# Editing an antibody against a PepSY domain-containing protein

The target, a PepSY domain-containing protein from Alphaproteobacteria: MLAADEHDDVLKAIKRGELMSYAKIKRIAESKLNGVVVGQQLRRTNRGWQYDLRIRRKDGKVLVAIVDARTGRIVATR

The starting antibody Fv: VH: EVQLVESGGGLVQPKGSLKLSCAASGFTFSSYLMNWVRQAPGKGLEWVARIRRKSRNYVTYYADSVKDRFTISRDDSQSMLYLQMNNLKTEDTAMYYCVRDGHDYWGQGTSVTVSS VL: DIQMTQSPASLSASVGETVTITCRASGNAYQFIAWFQQKQGKSPQLLVYNANTLKDGVPSRFSGSGSGTQYSLKINSLQPEDFGSYYCQHTGSRSSTFGGGTKLEIK

This is the structural model for those sequences.
């Protein structure tokens, strides 16, 4: 999701209130999962925008949290 | 493997013209926005231009320093990216890189020298 | 257009040290920040994209962080192959902007 081709779509989504700020998403996920975000990827899905967050936990293991980008709700972890 | 190979650089006089080419292979070229980035000798990186894919109507954007002098274009059937450079100035002297959107693949560059 | 102010311009460090390079954006960059390494005579190589996502194959001693207008690249336990130039980049909808670069030299 580094591509400039998607920037307009993301900025429009922000202006429409379809995305929570990344800073807020990060704080929510780090608090709930007791870890540090070490990577992120924003994806558009049929249900809206989602973040795939790579989170390093205190034990050194990395998990992927799927987070609803509008609400900050953690939808899944794996 | 993704490959980007630039060509067409050389020595040219001020106010002259030059057309750079970039041959792309190893990926679906027509699905990607493409960029030109340059680096003057001993200097940092400077983005020059980009062209969107067909589904985005091939919209182009330019750095202010090259606007109205440079034209980026593409030929999706041949997987080619181009940069037409007109009214060249000495400050256009640089290595020119062909760069795929996402900036994850860069060519090796083609050198342009603008000198009297 | 968002301008990127990168610091420091040059940095000397020893193998095994940890260093941090910083970029400040003139406006909210929305995590559209990448970091590149460039060895002398070579093309730049992507290290980090989306501010904090390592490109596949990049050693885990590299990490990116930040949000809003402040972004950083951290290199833990420097190795001899880490010396070279580093650039941050913001990609907007109409243009891209590189920071001025940081030359990382061995002490």
């Amino acid at each position: 999701m580094l591509a400039a081709d998607e920037h307009d779509d993301v900025l429009k989504a922000i202006k429409r209130g379809e995305l929570m700020s990344y800073a807020k998403i990060k704080r929510i996920a780090e608090s709930k999962l007791n870890g540090v975000v070490v990577g992120q990827q924003l994806r558009r899905t049929n249900r809206g925008w989602q973040y795939d967050l790579r989170i390093r936990r205190k034990d050194g293991k990395v998990l992927v949290a799927i987070v609803d980008a509008r609400t900050g709700r953690i939808v899944a972890t794996r | 493997e993704v490959q980007l190979v630039e060509s067409g650089g050389g020595l040219v006089q001020p106010k002259g013209s030059l057309k750079l080419s970039c041959a792309a292979s190893g990926f679906t070229f027509s699905s990607y926005l493409m960029n030109w980035v340059r680096q003057a000798p001993g200097k940092g990186l400077e983005w020059v231009a980009r062209i969107r894919r067909k589904s985005r109507n091939y919209v182009t954007y330019y750095a202010d320093s090259v606007k109205d002098r440079f034209t980026i274009s593409r030929d999706d059937s041949q997987s080619m990216l181009y940069l037409q450079m007109n009214n060249l100035k000495t400050e256009d002297t640089a290595m020119y890189y062909c760069v795929r959107d996402g900036h994850d693949y860069w060519g090796q560059g083609t050198s342009v020298t603008v000198s009297s | 257009d968002i301008q990127m102010t990168q610091s420091p311009a040059s940095l000397s460090a020893s193998v095994g040290e940890t260093v941090t390079i910083t970029c400040r954006a003139s406006g909210n960059a929305y995590q559209f920040i990448a970091w590149f390494q460039q060895k002398q005579g070579k093309s730049p190589q992507l290290l980090v994209y989306n501010a904090n996502t390592l490109k596949d194959g990049v050693p885990s001693r590299f990490s990116g962080s930040g949000s809003g207008t402040q972004y950083s690249l951290k290199i833990n336990s420097l190795q001899p192959e880490d010396f070279g130039s580093y650039y941050c980049q913001h990609t907007g909808s109409r243009s891209s902007t590189f920071g001025g670069g940081t030359k990382l030299e061995i002490k």

The site spans the target's N-terminus, a helical face bearing acidic Asp5, Asp8 and Asp9 beside hydrophobic Val10, Leu11 and Ile14, and a patch around Tyr22 and Gln40. Heavy-chain arginines meet the aspartates, while the light chain covers the hydrophobic residues and that patch. Numbering is sequential along each chain.

All structures and binding effects here are computed, and none has been tested experimentally. Each mutant is compared with the baseline, the best design so far.

## Light-chain tyrosine 30 to leucine

Does tyrosine 30 to leucine leave affinity intact? No, predicted affinity drops. In CDR-L1, Tyr30 rests against target Leu11 and Ile14. Leucine might seem a match for them, but the mutant cannot be placed reliably, so tyrosine stays.

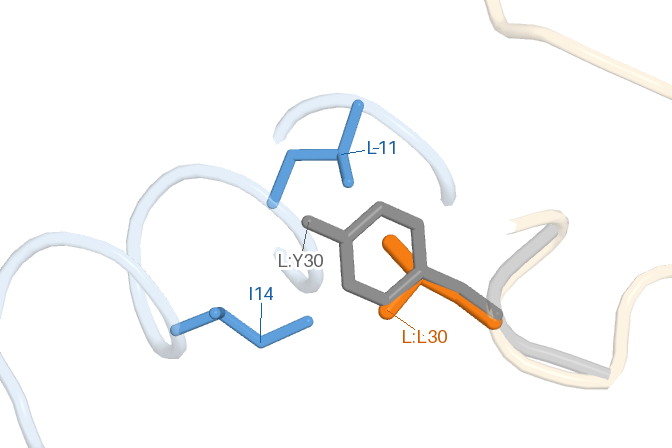
Light-chain tyrosine 30 (gray) to leucine (orange), overlaid on the baseline pose beside target Leu11 and Ile14 (blue). Throughout, dashed lines are the polar contacts of just the one model drawn; the discussion ignores those that don't recur across predictions.

## Light-chain tyrosine 30 to glutamate

Should tyrosine 30 to glutamate go into affinity maturation? Yes, it is predicted to boost binding. Glu30 keeps both hydrophobic contacts, reaches target Ser21 and hydrogen-bonds to the target's Tyr22 backbone. That polar anchor apparently outweighs two hydrogen bonds lost elsewhere. This mutant becomes the baseline.

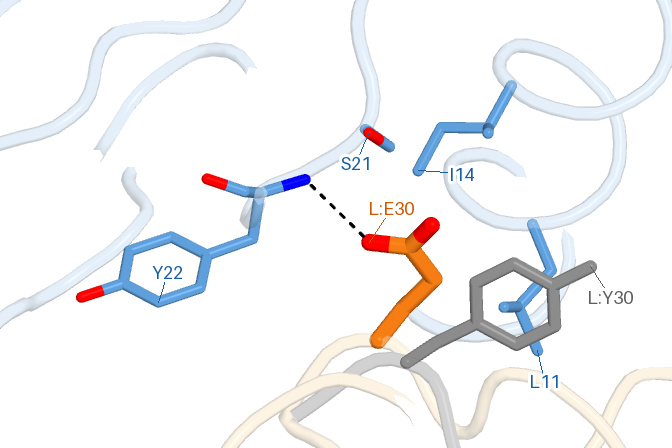
Light-chain tyrosine 30 to glutamate, with target Leu11, Ile14, Ser21 and Tyr22.

## Light-chain threonine 91 to isoleucine

Is threonine 91 to isoleucine tolerated? No, predicted affinity is lost. In CDR-L3, Thr91 only grazes target Ala4, His7 and Leu11. Isoleucine presses on His7 and hydrogen-bonds to it through its backbone, but binder contacts with target Ala4, Tyr22 and Gln40 disappear elsewhere, perhaps the larger cost. Threonine stays.

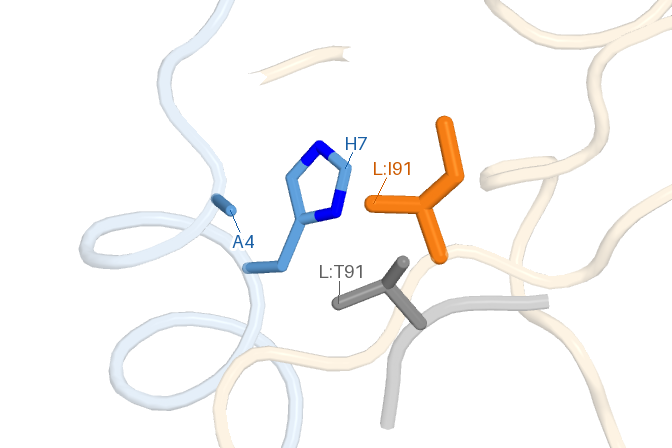
Light-chain threonine 91 to isoleucine, with target Ala4 and His7.

## Light-chain glutamate 30 to isoleucine and glutamine 31 to histidine

Does this pair improve complementarity? No, modeled binding worsens sharply, and no dependable pose emerges. Isoleucine cannot make Glu30's side-chain hydrogen bond, and histidine may disturb Gln31's fit against target Tyr22 and Gln40. Their effects cannot be separated here, and neither is kept.

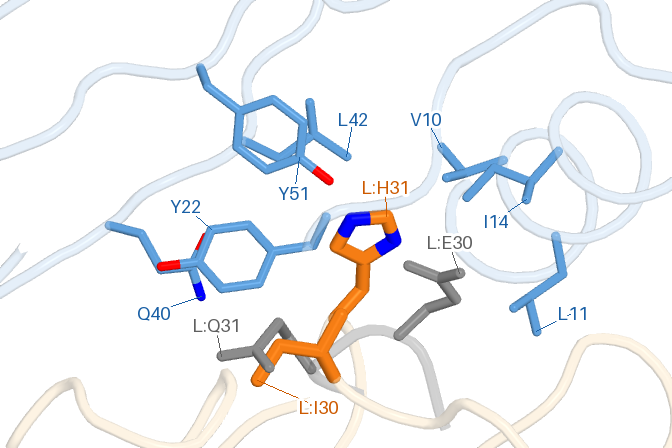
Light-chain glutamate 30 to isoleucine and glutamine 31 to histidine, overlaid on the baseline pose near target Leu11, Tyr22 and Gln40.

## Light-chain tyrosine 49 to valine

Assume tyrosine 49 becomes valine. Is binding predicted to drop? Yes, it is. Both side chains touch target Met1 from this framework position, but the smaller valine probably covers it less well. Heavy-chain Arg52 also loses some packing against target Asp5. Tyrosine stays.

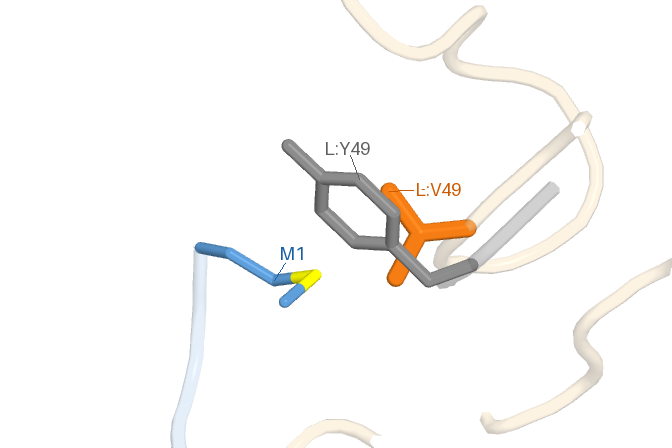
Light-chain tyrosine 49 to valine, with target Met1.

## Light-chain tyrosine 49 to isoleucine and serine 93 to arginine

Does this pair strengthen, weaken or preserve binding? It weakens it greatly, by this estimate, leaving the pose uncertain. The edits remove both the ring against target Met1 and the CDR-L3 hydroxyl bonded to target Asp8. Either could be responsible, and both are dropped.

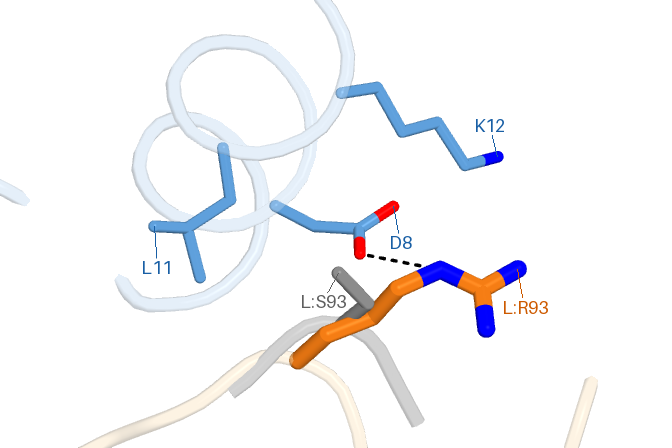
Light-chain serine 93 to arginine, with target Asp8, Leu11 and Lys12.

## Heavy-chain leucine 33 to lysine

Does leucine 33 to lysine leave affinity intact? No, predicted affinity falls steeply. In CDR-H1, Leu33 lightly brushes target Ala4 and Asp5. Lysine could in principle pair with that aspartate, yet no reliable pose results. Another positive charge near the CDR-H2 arginines may be unwelcome. Leucine stays.

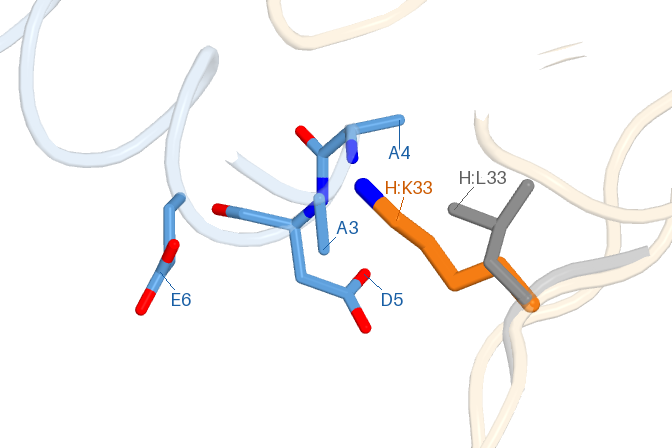
Heavy-chain leucine 33 to lysine, overlaid on the baseline pose near target Ala4 and Asp5.

## Light-chain asparagine 50 to glutamine and glycine 92 to proline

Should this pair go into affinity maturation? Yes, it is predicted to boost binding. In CDR-L2, the longer Gln50 keeps the backbone hydrogen bond to target Gln40 and reaches target Leu2. Gly92 only skims target Leu11, whereas proline also skims Ala4, His7 and Asp8. It may stiffen CDR-L3, where Thr91 and Ser93 gain hydrogen bonds. The credit cannot be divided, and both join the baseline.

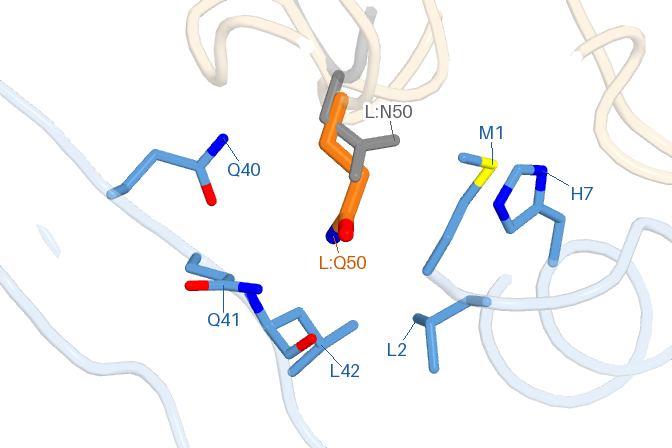
Light-chain asparagine 50 to glutamine, with target Leu2, Gln40 and Leu42.

## Light-chain serine 93 to arginine

Is serine 93 to arginine tolerated alone? No, much of the predicted affinity is lost, and the pose becomes unreliable. Ser93 touches target Ala4 and bonds to target Asp8 through both side chain and backbone. Arginine offers a complementary charge but is probably too long for that close fit. Serine stays.

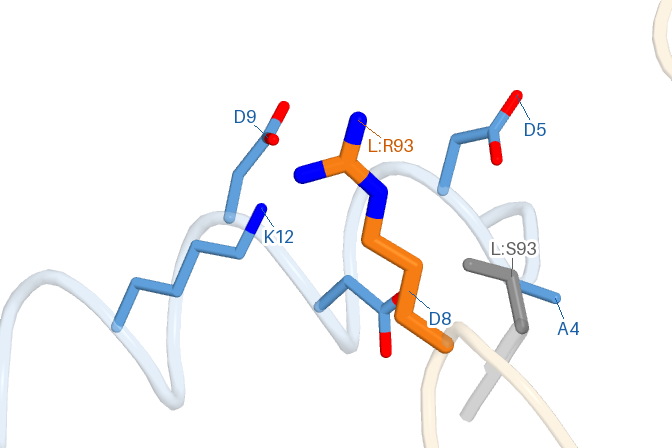
Light-chain serine 93 to arginine, overlaid on the baseline pose near target Ala4, Asp8 and Lys12.

## Heavy-chain glycine 102 to alanine

Does glycine 102 to alanine improve complementarity? Yes, modeled binding improves. In CDR-H3, glycine has only glancing contact with target Met1, while alanine settles against target Ala4. Its methyl group plausibly fills a small gap. Although light-chain Ser93 loses its backbone bond to target Asp8, this mutant becomes the baseline.

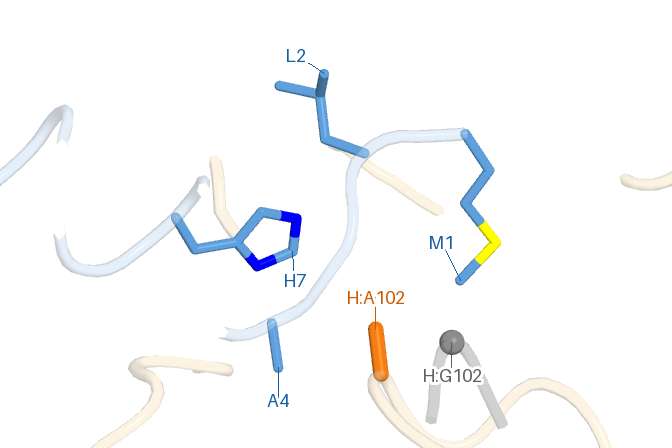
Heavy-chain glycine 102 to alanine, with target Met1 and Ala4.

## Heavy-chain aspartate 101 to glutamate

Assume aspartate 101 becomes glutamate. Is binding predicted to drop? Yes. Asp101 touches target Ala3 and hydrogen-bonds to the target's Ala4 backbone at the start of the helix. Glutamate keeps the charge and the Ala3 contact but loses the bond, suggesting that it overshoots. Aspartate stays.

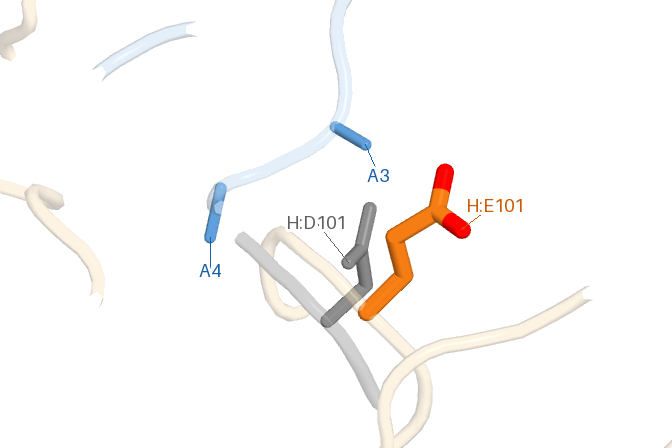
Heavy-chain aspartate 101 to glutamate, with target Ala3 and Ala4.

## Heavy-chain arginine 52 to proline and light-chain threonine 91 to isoleucine

Does this pair strengthen, weaken or preserve binding? It strengthens it, by this estimate. Proline gives up Arg52's salt bridge to target Asp5 and makes no lasting contact. However, heavy-chain Arg50 now pairs with target Asp8, Arg56 pairs with Asp5, and Tyr58 leans on Asp5, suggesting that CDR-H2 has resettled.

Light-chain Ile91 trades a backbone hydrogen bond to target His7 for packing against it. Isoleucine fared worse alone on an earlier baseline, so its value may depend on context. Both edits are carried forward.

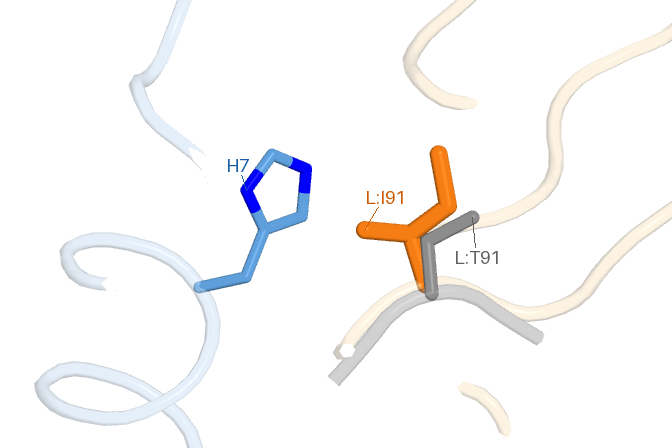
Light-chain threonine 91 to isoleucine, with target His7.

## Heavy-chain aspartate 104 to leucine

Does aspartate 104 to leucine leave affinity intact? No, predicted affinity drops sharply. Both residues touch target Met1 from CDR-H3. Despite some new contacts elsewhere, heavy-chain Arg50 loses target Asp8, and Tyr58 loses target Asp5 and Asp9. Aspartate may help orient the heavy chain, and it stays.

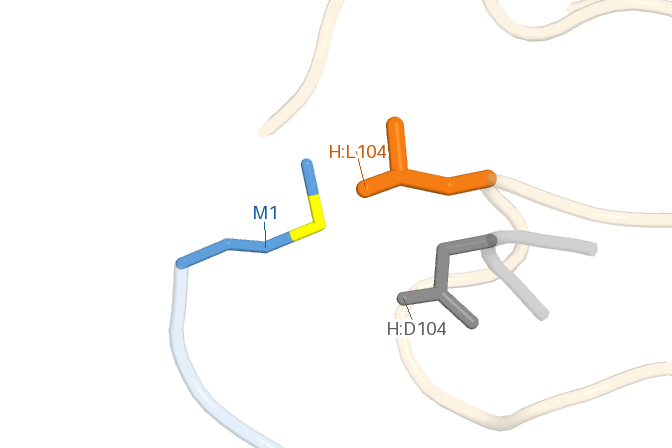
Heavy-chain aspartate 104 to leucine, with target Met1.

## Light-chain proline 92 to glutamine

Should proline 92 to glutamine go into affinity maturation? It is optional, as predicted binding is about the same. Proline now sits against target His7 and Leu11, while glutamine only brushes Asp8 and Leu11. New packing between light-chain Ser93 and target Asp8 may compensate. The baseline keeps proline.

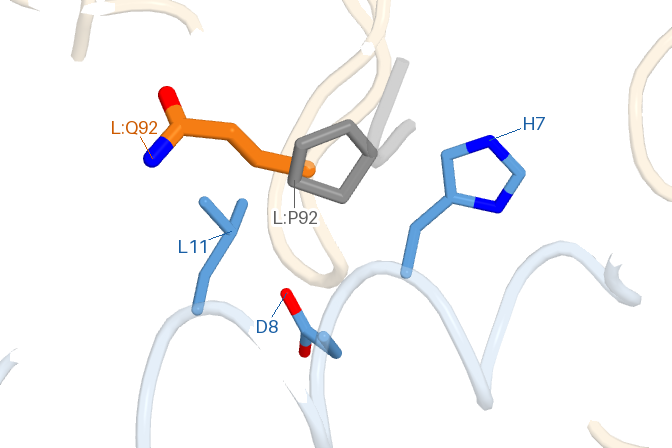
Light-chain proline 92 to glutamine, with target His7, Asp8 and Leu11.

## Light-chain tyrosine 49 to histidine

Is tyrosine 49 to histidine tolerated? Yes, with predicted affinity essentially unchanged. Histidine retains the target Met1 contact, and its flat ring may substitute in a way valine cannot. Light-chain Gln50 gains packing against target Gln41 and Leu42, while Asn52 loses a hydrogen bond to target Gln40. Tyrosine stays.

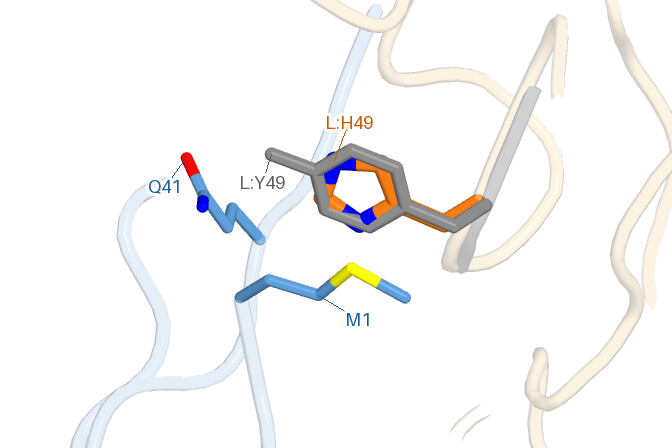
Light-chain tyrosine 49 to histidine, with target Met1 and Gln41.

## Heavy-chain aspartate 101 to serine and light-chain proline 92 to phenylalanine

Does this pair improve complementarity? No, modeled binding worsens greatly. Serine loses the bond to the target's Ala4 backbone and hardly reaches Ala3. Bulky phenylalanine contacts target Asp8 and Leu11 but leaves His7, and the salt bridge from heavy-chain Arg50 to Asp8 breaks. Either edit could be the cause, and neither is kept.

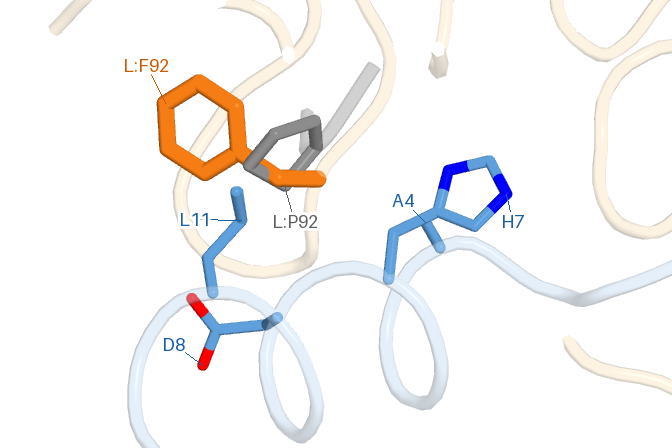
Light-chain proline 92 to phenylalanine, with target His7, Asp8 and Leu11.

## Heavy-chain arginine 56 to serine and light-chain tyrosine 49 to leucine

Assume both edits are introduced. Is binding predicted to drop? Yes, steeply. Arg56 forms salt bridges with target Asp5 and Asp9, whereas short, neutral serine just grazes Asp5. Leu49 still touches target Met1, though light-chain Leu46 no longer does. The lost bridges are a likely cause, but are not tested separately. Both edits are dropped.

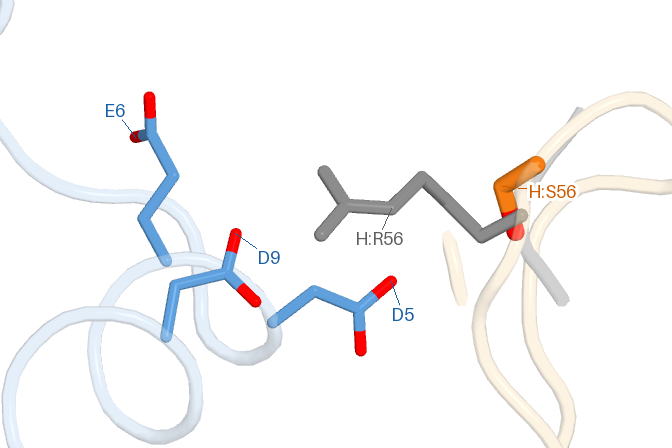
Heavy-chain arginine 56 to serine, with target Asp5, Glu6 and Asp9.

## Light-chain glutamate 30 to isoleucine

Does glutamate 30 to isoleucine strengthen, weaken or preserve binding? It weakens it greatly, by this estimate. Isoleucine still touches target Leu11 and Ile14 but loses glutamate's hydrogen bonds to target Ser21 and the Tyr22 backbone. Light-chain bonds to target Gln40 and Leu42 also go. Hydrophobic contact alone appears insufficient here, so glutamate stays.

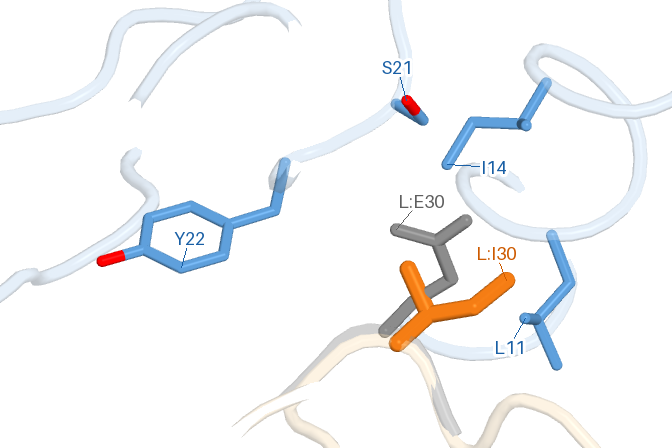
Light-chain glutamate 30 to isoleucine, with target Leu11, Ile14, Ser21 and Tyr22.

## What this target wants from a binder

The best design carries heavy-chain Pro52 and Ala102 with light-chain Glu30, Gln50, Ile91 and Pro92. It is predicted to bind far better than the start, with a confidently modeled interface.

Its sequence: VH: EVQLVESGGGLVQPKGSLKLSCAASGFTFSSYLMNWVRQAPGKGLEWVARIPRKSRNYVTYYADSVKDRFTISRDDSQSMLYLQMNNLKTEDTAMYYCVRDAHDYWGQGTSVTVSS VL: DIQMTQSPASLSASVGETVTITCRASGNAEQFIAWFQQKQGKSPQLLVYQANTLKDGVPSRFSGSGSGTQYSLKINSLQPEDFGSYYCQHIPSRSSTFGGGTKLEIK

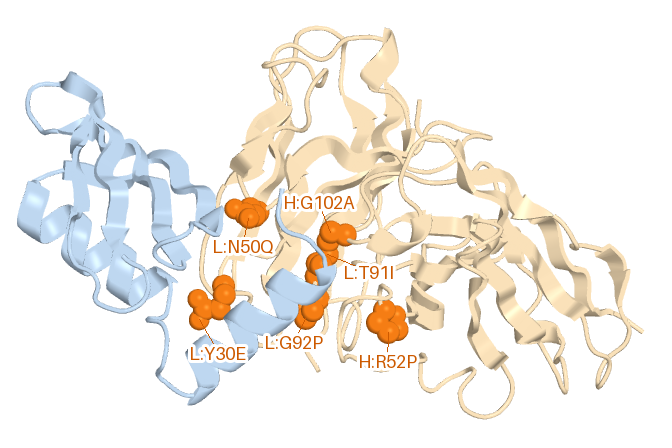
The final complex, with the target pale blue, the binder pale orange and the changed side chains as orange spheres.

At the target's acidic face, the predictions favor heavy-chain Arg50, Arg53 and Arg56, supported by Tyr58, with a small hydroxyl from light-chain Ser93 nearby. At the target's N-terminus, they favor short heavy-chain side chains: Asp101 for the backbone hydrogen bond, Ala102 against Ala4 and Asp104 beside Met1. A ring at light-chain 49, tyrosine or histidine, also suits Met1.

On the light chain, they favor Glu30, which both packs and hydrogen-bonds. Phe32, Ile91 and Pro92 cover the target's helix around His7 and Leu11, while Gln50 and Asn52 bond to its strand at Gln40. Positions 50 and 91 improve only within paired edits, and 92 also accepts glutamine.

The predictions disfavor leucine or isoleucine at light-chain 30, valine at light-chain 49, glutamate at heavy-chain 101 and leucine at heavy-chain 104. They also disfavor lysine at heavy-chain 33 and arginine at light-chain 93, despite the target aspartates close by.